# Designing a nanobody against the bacterial RNA-binding protein KhpA

Target sequence: MSYRPFVETLVRSVVENPDEIQIDEEHEMGTRTFYVRVSPEDVGKVIGKSGRVVSAIRCVVSAVAAKSREKAFVKIVTD

Starting nanobody, numbered sequentially along its chain: QLQLQESGPGLVKPSETLSLTCTVSGGSITAGLYFWGWIRQPPGKGLEWIGDIAIKGGTDYNPSLENRVTISVDTSKNQFSLKLSSVTAADTAVYYCARADVNAPKMGEYDVRGQGTLVTVSS

Modelled complex:
Amino acid sequence: MSYRPFVETLVRSVVENPDEIQIDEEHEMGTRTFYVRVSPEDVGKVIGKSGRVVSAIRCVVSAVAAKSREKAFVKIVTD
Amino acid sequence: QLQLQESGPGLVKPSETLSLTCTVSGGSITAGLYFWGWIRQPPGKGLEWIGDIAIKGGTDYNPSLENRVTISVDTSKNQFSLKLSSVTAADTAVYYCARADVNAPKMGEYDVRGQGTLVTVSS
């Protein structure tokens, strides 16, 4: 099951420039890694204070992945 | 081989403001996604997190200190700083600056730390 749209929905919910979101997915032997790129002005919104926003996203995404016996990672990417 | 170095007065009078600067060398403070933080160790006690700043994500502070602490960045000097106001003897400690990677497998683990600087609050 692909849950990339779920990851995108979470990120869209916290950014001001949703049209600039790019999410690349890597899938390898039961592990999925989502590389999340947002506009420069939205990076801080995705991270949050002490990483609280990105940690919450990772927690929920990991719970979804576990339903398919997968590990999921979310990485914030910048240029 | 990024390095962090604390600097600032080693002696501060009660009620005054403790001010420290962390100089980053061997890399740019704006490169990558990192938290830049301050921790301290009072004599005979464990480490206490003071707060951190992400260049693009803002500041976060220990709730017990948040009314007295300010962390800021000067990207042109490749430095970040700590100000702790209204100090008392309880603020005497070794102060360390440190860095943590936003994408690290375990959030909040510092991958680089300075040598530490003793700040004594005494009249």
């Amino acid at each position: 099951m692909s849950y990339r749209p779920f990851v995108e929905t979470l990120v869209r919910s916290v950014v001001e420039n949703p049209d600039e979101i790019q999410i690349d997915e890597e899938h390898e032997m039961g592990t999925r890694t989502f590389y999340v790129r947002v506009s420069p002005e939205d990076v801080g919104k995705v991270i949050g204070k002490s990483g609280r926003v990105v940690s919450a996203i990772r927690c929920v995404v990991s719970a979804v992945a576990a339903k398919s016996r997968e590990k999921a990672f979310v990485k914030i990417v910048t240029d | 081989q990024l390095q962090l170095q604390e600097s600032g007065p080693g002696l501060v009078k009660p009620s005054e403001t403790l001010s420290l600067t962390c100089t980053v060398s061997g890399g740019s403070i704006t490169a990558g996604l990192y938290f830049w933080g301050w921790i301290r160790q009072p004599p005979g006690k464990g480490l206490e997190w003071i707060g951190d700043i992400a260049i693009k994500g803002g500041t976060d502070y220990n709730p017990s200190l948040e009314n007295r602490v300010t962390i800021s960045v000067d990207t042109s000097k490749n430095q970040f700083s700590l100000k702790l106001s209204s100090v008392t003897a309880a603020d005497t400690a070794v102060y360390y600056c440190a860095r943590a990677d936003v994408n690290a497998p375990k959030m909040g683990e510092y991958d680089v730390r300075g040598q530490g600087t003793l700040v004594t609050v005494s009249s």

All structures and binding effects here are computed rather than measured, so they may be mistaken.

## Candidate 1: F35Q

Q: Is F35Q predicted to hurt the nanobody's binding?

A: Yes, modelled binding suffers. Phe35 in the nanobody's CDR1 loop rests against the target's Ile47, Ser50 and Gly51, and with glutamine there, no reliable complex emerges. A flexible, polar side chain probably covers this patch less well than an aromatic ring. The starting design remains the reference, the best design so far.

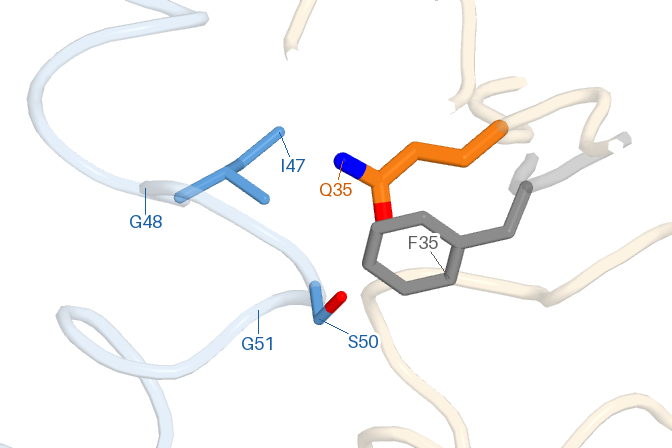
F35Q beside target Ile47, Gly48, Ser50 and Gly51, with the old side chain in gray, the new one in orange and target residues in blue. The close-ups each come from a single predicted structure, whose polar contacts are dashed; the text goes by what most predictions agree on, which may be fewer bonds.

## Candidate 2: V102L

Q: Does V102L sacrifice predicted binding strength?

A: Yes, computed strength drops, and valine stays. At this CDR3 position, either residue touches target Ile47 and makes a backbone hydrogen bond to target Arg58. However, the nanobody's Phe35 loses its contact with target Gly51, which suggests that the longer leucine nudges another part of the interface out of place.

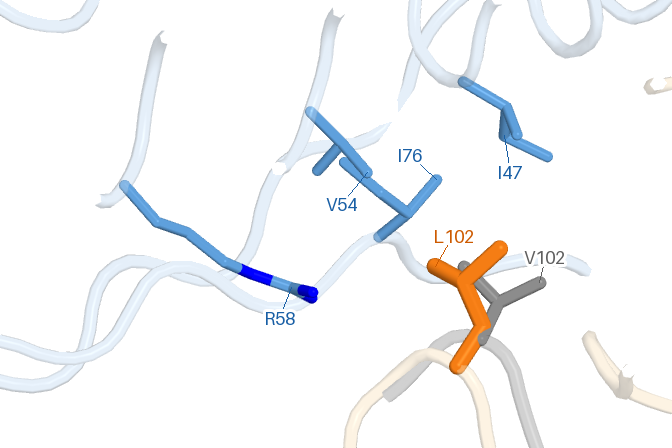
V102L with target Ile47, Val54, Arg58 and Ile76.

## Candidate 3: L33H/T59P

Q: How is modelled binding affected by L33H/T59P?

A: Very negatively, so neither substitution is kept. Leu33 in CDR1 nestles among target Val43, Ile47, Ile76 and Thr78, while Thr59 in CDR2 only grazes target Lys49. The variant cannot be placed with confidence. Histidine may be too polar for that largely hydrophobic patch, or proline may distort CDR2, but this pair cannot separate the two.

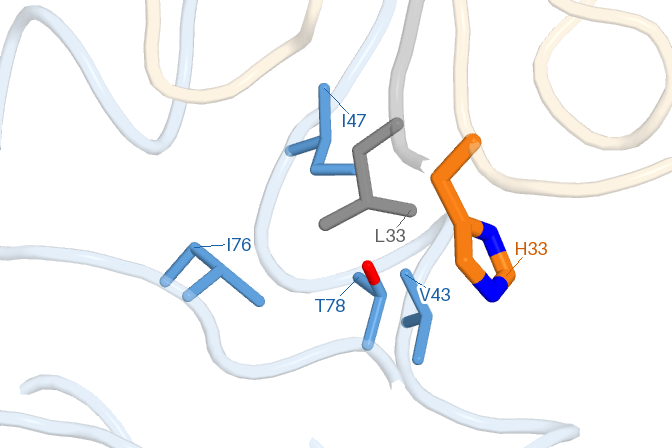
L33H with target Val43, Ile47, Ile76 and Thr78.

## Candidate 4: L33P

Q: Is L33P expected to be harmful to binding?

A: Yes, it is predicted to be harmful, and the reference stands. Proline keeps only target Ile76 among leucine's partners, and the nanobody's Lys56 loses target Val43. Nanobody Gly32 gains a backbone hydrogen bond to target Thr78, and nanobody Met107 settles against target Gly51 and Val54, but these gains apparently cannot replace leucine's hydrophobic reach.

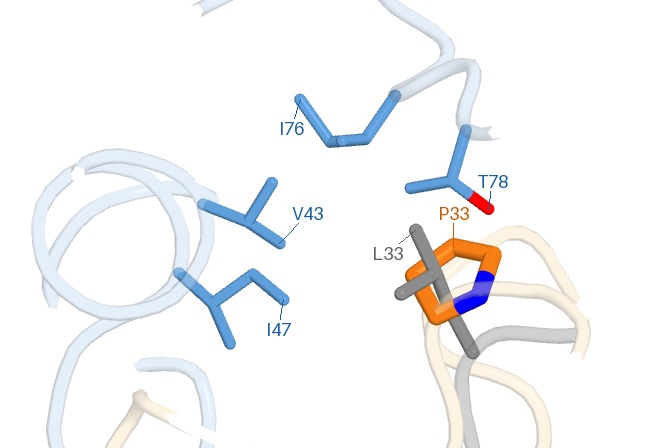
L33P with target Val43, Ile47, Ile76 and Thr78.

## Candidate 5: D60K

Q: Does the D60K variant lose predicted affinity for the target?

A: Yes, much of the computed affinity is lost, so aspartate stays. Asp60 in CDR2 touches and hydrogen-bonds to target Ser50 and forms a salt bridge with target Arg52. The lysine variant has no dependable binding position, plausibly because the charge reversal turns attraction to that arginine into repulsion.

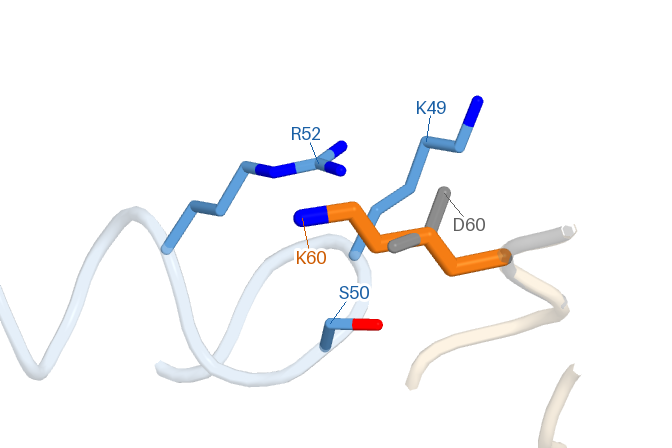
D60K laid onto the reference's pose, with target Lys49, Ser50 and Arg52.

## Candidate 6: G57A

Q: Is G57A predicted to hurt binding?

A: No, it is predicted to help. Gly57 in CDR2 hardly reaches target Gly44, Gly48 and Lys49, whereas alanine sits against target Gly44, Ile47 and Gly48. Glycines leave the target's backbone exposed, and a methyl group probably fills the shallow space above them. The G57A design becomes the reference.

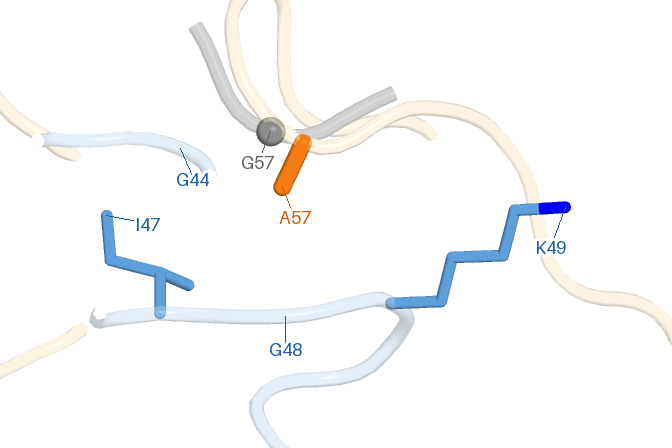
G57A with target Gly44, Ile47, Gly48 and Lys49.

## Candidate 7: A54N/M107L

Q: Does A54N/M107L sacrifice modelled binding strength?

A: No, predicted strength improves. In CDR2, Ala54 has no steady partner, and asparagine just brushes target Ile47. In CDR3, Met107 skims target Ser50, Gly51, Val54, Ser55 and Arg58, while leucine makes definite contact with Gly51. Meanwhile, nanobody Leu33 loses target Ile47. The less flexible leucine may seat more readily than methionine, though either substitution could account for the gain. Both join G57A in the reference.

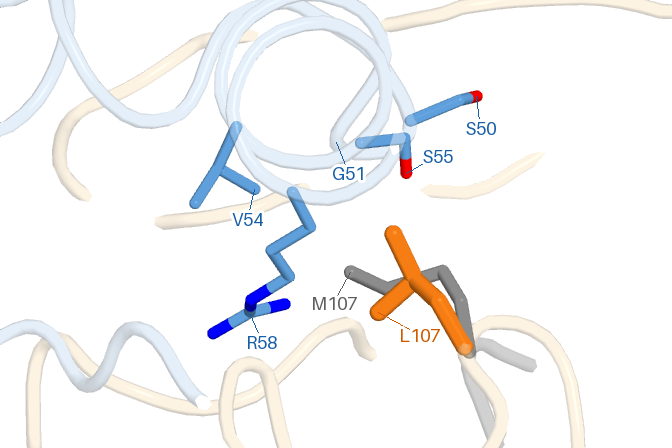
M107L with target Ser50, Gly51, Val54, Ser55 and Arg58.

## Candidate 8: L33V/N103V

Q: How is predicted binding affected by L33V/N103V?

A: Negatively, by a wide margin, and the pair is dropped. Nanobody Leu33 now only skims target Ile76 and Thr78, but Asn103 in CDR3 hydrogen-bonds to target Arg58 and the backbone of target Ile76, and leans on target Lys75. No trustworthy complex emerges for the variant. Valine's side chain cannot form those bonds, a plausible cause, although shortening residue 33 may contribute.

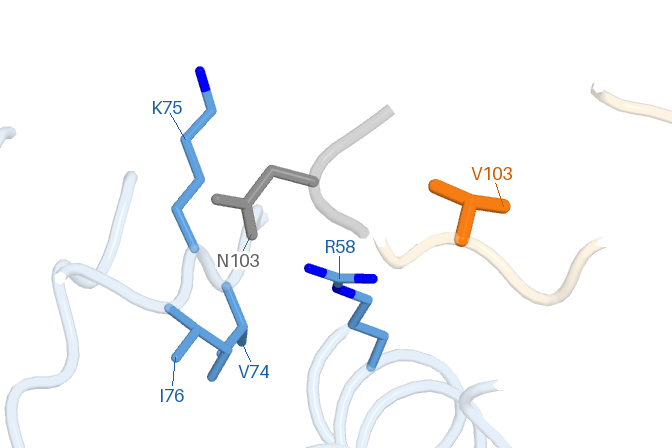
N103V laid onto the reference's pose, with target Arg58, Val74, Lys75 and Ile76.

## Candidate 9: K56T/A57Y

Q: Is K56T/A57Y expected to harm binding?

A: Yes, the predicted harm is large, so the reference is unchanged. In CDR2, Lys56 lies against target Val43, while the shorter threonine merely grazes target Gly44. Tyrosine at 57 keeps target Gly44 and Gly48 but trades Ile47 for Lys49. Losing both hydrophobic partners may be the cost, and the ring may be too bulky here, but neither substitution is tested alone.

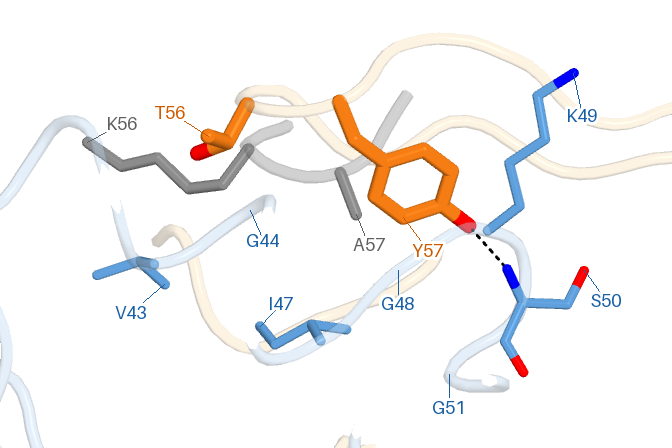
K56T/A57Y with target Val43, Gly44, Ile47, Gly48, Lys49, Ser50 and Gly51.

## Candidate 10: V102D

Q: Does the V102D variant lose computed affinity?

A: Yes, predicted affinity falls sharply, and valine is retained. Aspartate gives up valine's contacts with target Ile47 and Arg58 and finds no lasting partner. Neighbouring Asn103 loses target Lys75 and its bond to the Ile76 backbone, and nanobody Leu107 leaves target Gly51. New contacts, from nanobody Leu33 to target Ile47 and nanobody Pro105 to target Ser50, do not compensate. A charge facing hydrophobic Ile47 probably unsettles much of CDR3.

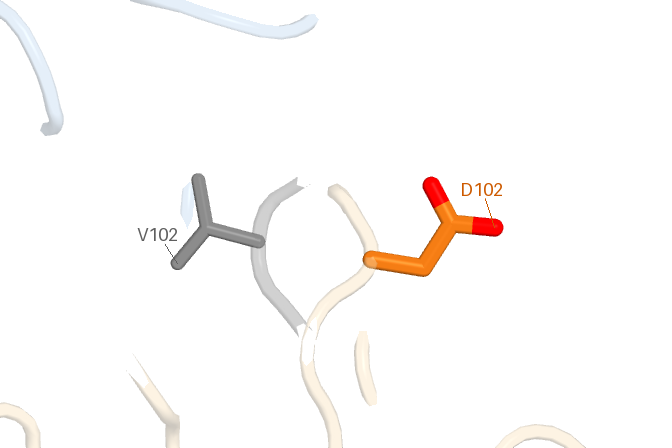
V102D with the old nanobody laid onto the new pose, and no target residue near enough to draw.

## Candidate 11: A57S/D60Q

Q: Does A57S/D60Q hurt modelled binding?

A: Yes, it is predicted to hurt badly, and neither substitution carries forward. Serine keeps alanine's contacts and adds a hydrogen bond to the backbone of target Gly48. Glutamine still touches target Ser50 but lacks aspartate's hydrogen bond to it, its contact with target Lys49 and its salt bridge to target Arg52. The contacts point toward D60Q, though this pair alone cannot establish that.

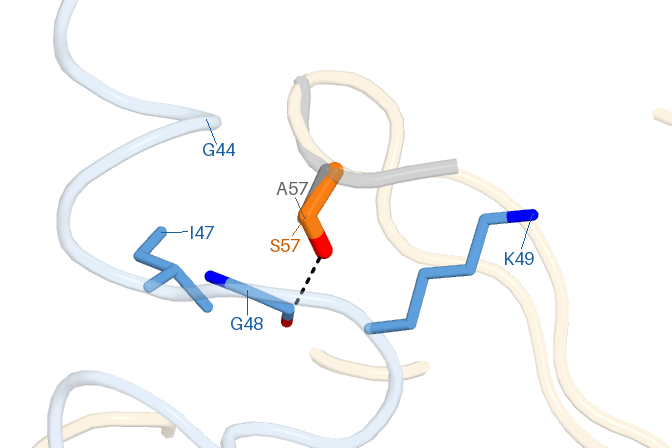
A57S with target Gly44, Ile47, Gly48 and Lys49.

## Candidate 12: A57G/L107M

Q: Does A57G/L107M sacrifice predicted binding strength?

A: Yes, a great deal of computed strength is sacrificed, and the reference holds. Restoring these starting residues loosens both sites: glycine only skims target Gly44, Gly48 and Lys49, as methionine does target Gly51, Val54 and Arg58. Nanobody Leu33 does regain target Ile47. Since only A54N remains, that substitution alone appears unable to supply the reference's advantage.

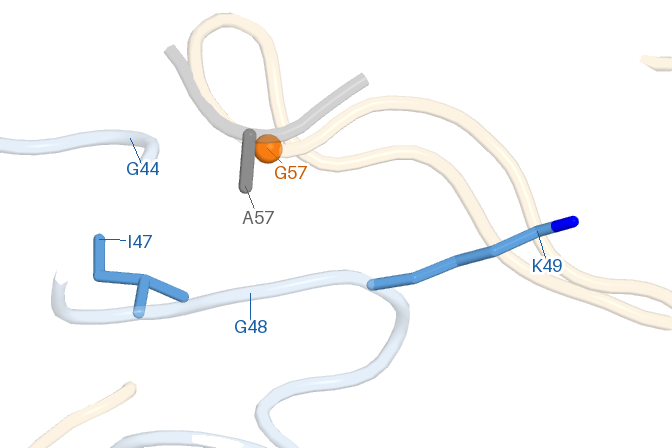
A57G with target Gly44, Ile47, Gly48 and Lys49.

## Candidate 13: T59P

Q: How is computed binding affected by T59P?

A: It isn't, really, in the prediction, so threonine stays. Either residue makes only glancing contact with target Lys49, leaving little to gain or lose. This tolerance suggests that L33H is the damaging part of candidate 3, although the reference has changed since then.

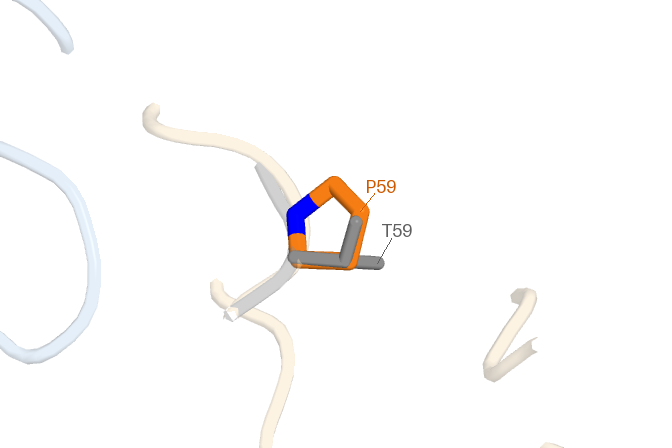
T59P, with no target residue near enough to draw.

## Candidate 14: K56W/L107H

Q: Is K56W/L107H expected to be harmful to binding?

A: No, it is predicted to be about neutral, and the reference is kept. Tryptophan lies against target Val43 as lysine does, hinting that nonpolar surface matters more than charge there. Histidine exchanges leucine's contact with target Gly51 for a hydrogen bond to the backbone of target Ser50. Both may be even trades, or their effects may cancel.

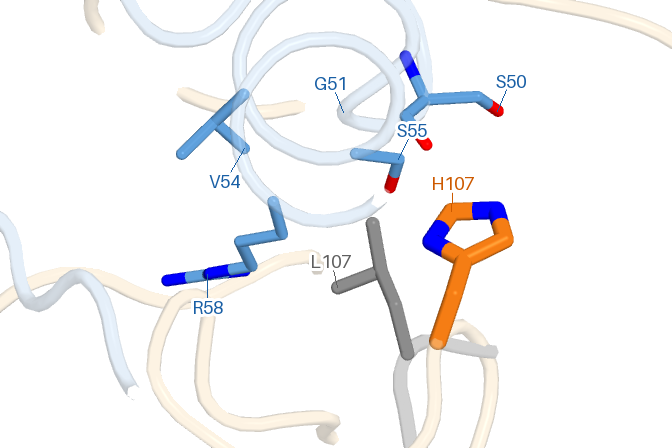
L107H with target Ser50, Gly51, Val54, Ser55 and Arg58.

## Candidate 15: A57S/L107N

Q: Does the A57S/L107N variant lose predicted affinity?

A: No, modelled affinity is roughly preserved, leaving the reference in place. Serine again fits against target Gly44, Ile47 and Gly48 and bonds to the Gly48 backbone. Asparagine at 107 loses target Gly51 and has no stable partner, a loss that serine's bond may offset. Tolerance of serine here strengthens the case against D60Q in candidate 11.

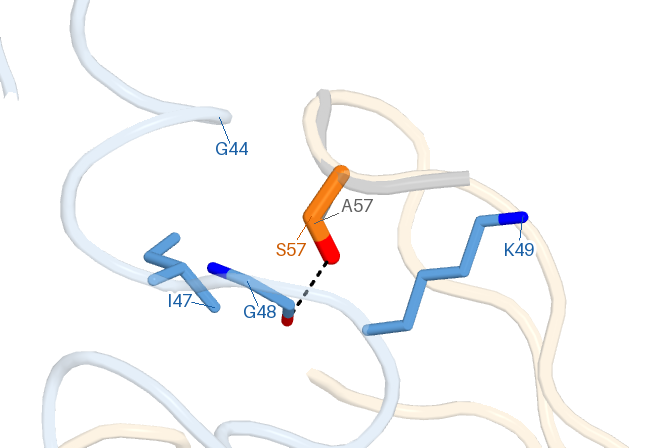
A57S beside target Gly44, Ile47, Gly48 and Lys49.

## Candidate 16: D60Q/N103L

Q: Is D60Q/N103L predicted to hurt binding?

A: Yes, modelled binding is far weaker, and the pair is discarded. Glutamine removes the charge that pairs with target Arg52, and leucine cannot reproduce asparagine's hydrogen bonds to target Arg58 and the Ile76 backbone. The variant's position on the target is too uncertain to read contacts from. Both losses plausibly matter, but their shares are unknown.

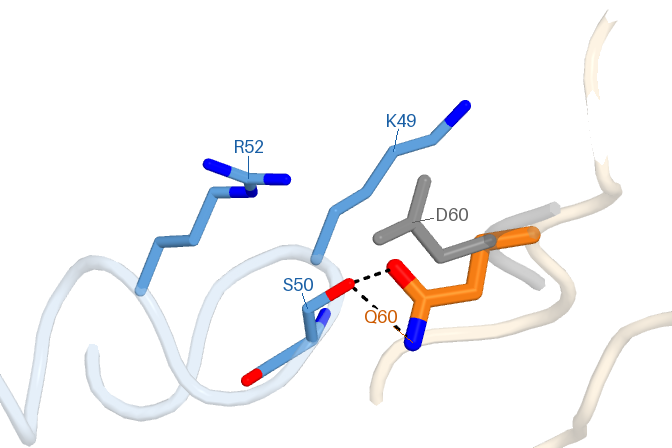
D60Q with target Lys49, Ser50 and Arg52.

## What KhpA wants from a binder

The best design overall is candidate 7, carrying A54N/G57A/M107L. Its predicted binding is far better than the starting design's, with moderate confidence in the modelled interface.

Final sequence: QLQLQESGPGLVKPSETLSLTCTVSGGSITAGLYFWGWIRQPPGKGLEWIGDINIKAGTDYNPSLENRVTISVDTSKNQFSLKLSSVTAADTAVYYCARADVNAPKLGEYDVRGQGTLVTVSS

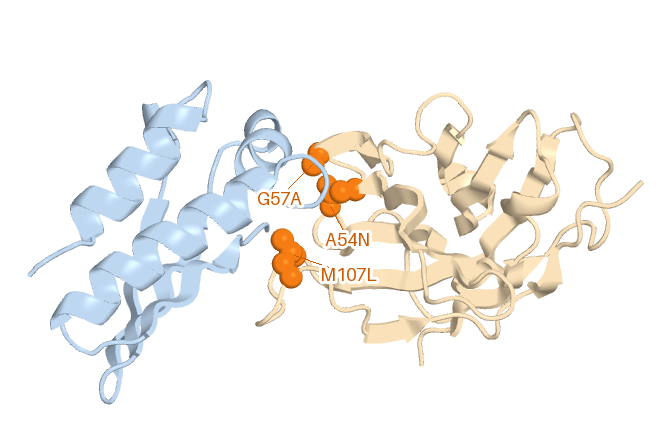
The final complex, with the target in pale blue, the nanobody in pale orange and the side chains changed by A54N/G57A/M107L as orange spheres.

The predictions favor close, nonpolar cover around target Ile47 and the nearby glycines. On the nanobody, that means an aromatic Phe35, a compact Val102 and a small side chain at 57, either alanine or possibly serine. Leucine fares best among the residues tried at 33, though its contacts fade in the final design.

They also favor two polar anchors on the nanobody: a negatively charged Asp60 for target Ser50 and Arg52, and a hydrogen-bonding Asn103 for target Arg58 and the Ile76 backbone. Nanobody Asp52 also bonds to target Ser50 in the final model, but no candidate tests it.

Other nanobody positions look more forgiving. Position 59 accepts proline and, in paired substitutions, 56 accepts tryptophan, which still reaches target Val43, while 107 accepts histidine or asparagine in place of leucine.

The predictions disfavor glutamine at 35, proline or probably histidine at 33, extra length or negative charge at 102, and loss of the acid at 60. On the weaker evidence of paired substitutions, they also argue against hydrophobic residues at 103 and against a bulky 57 combined with a short 56.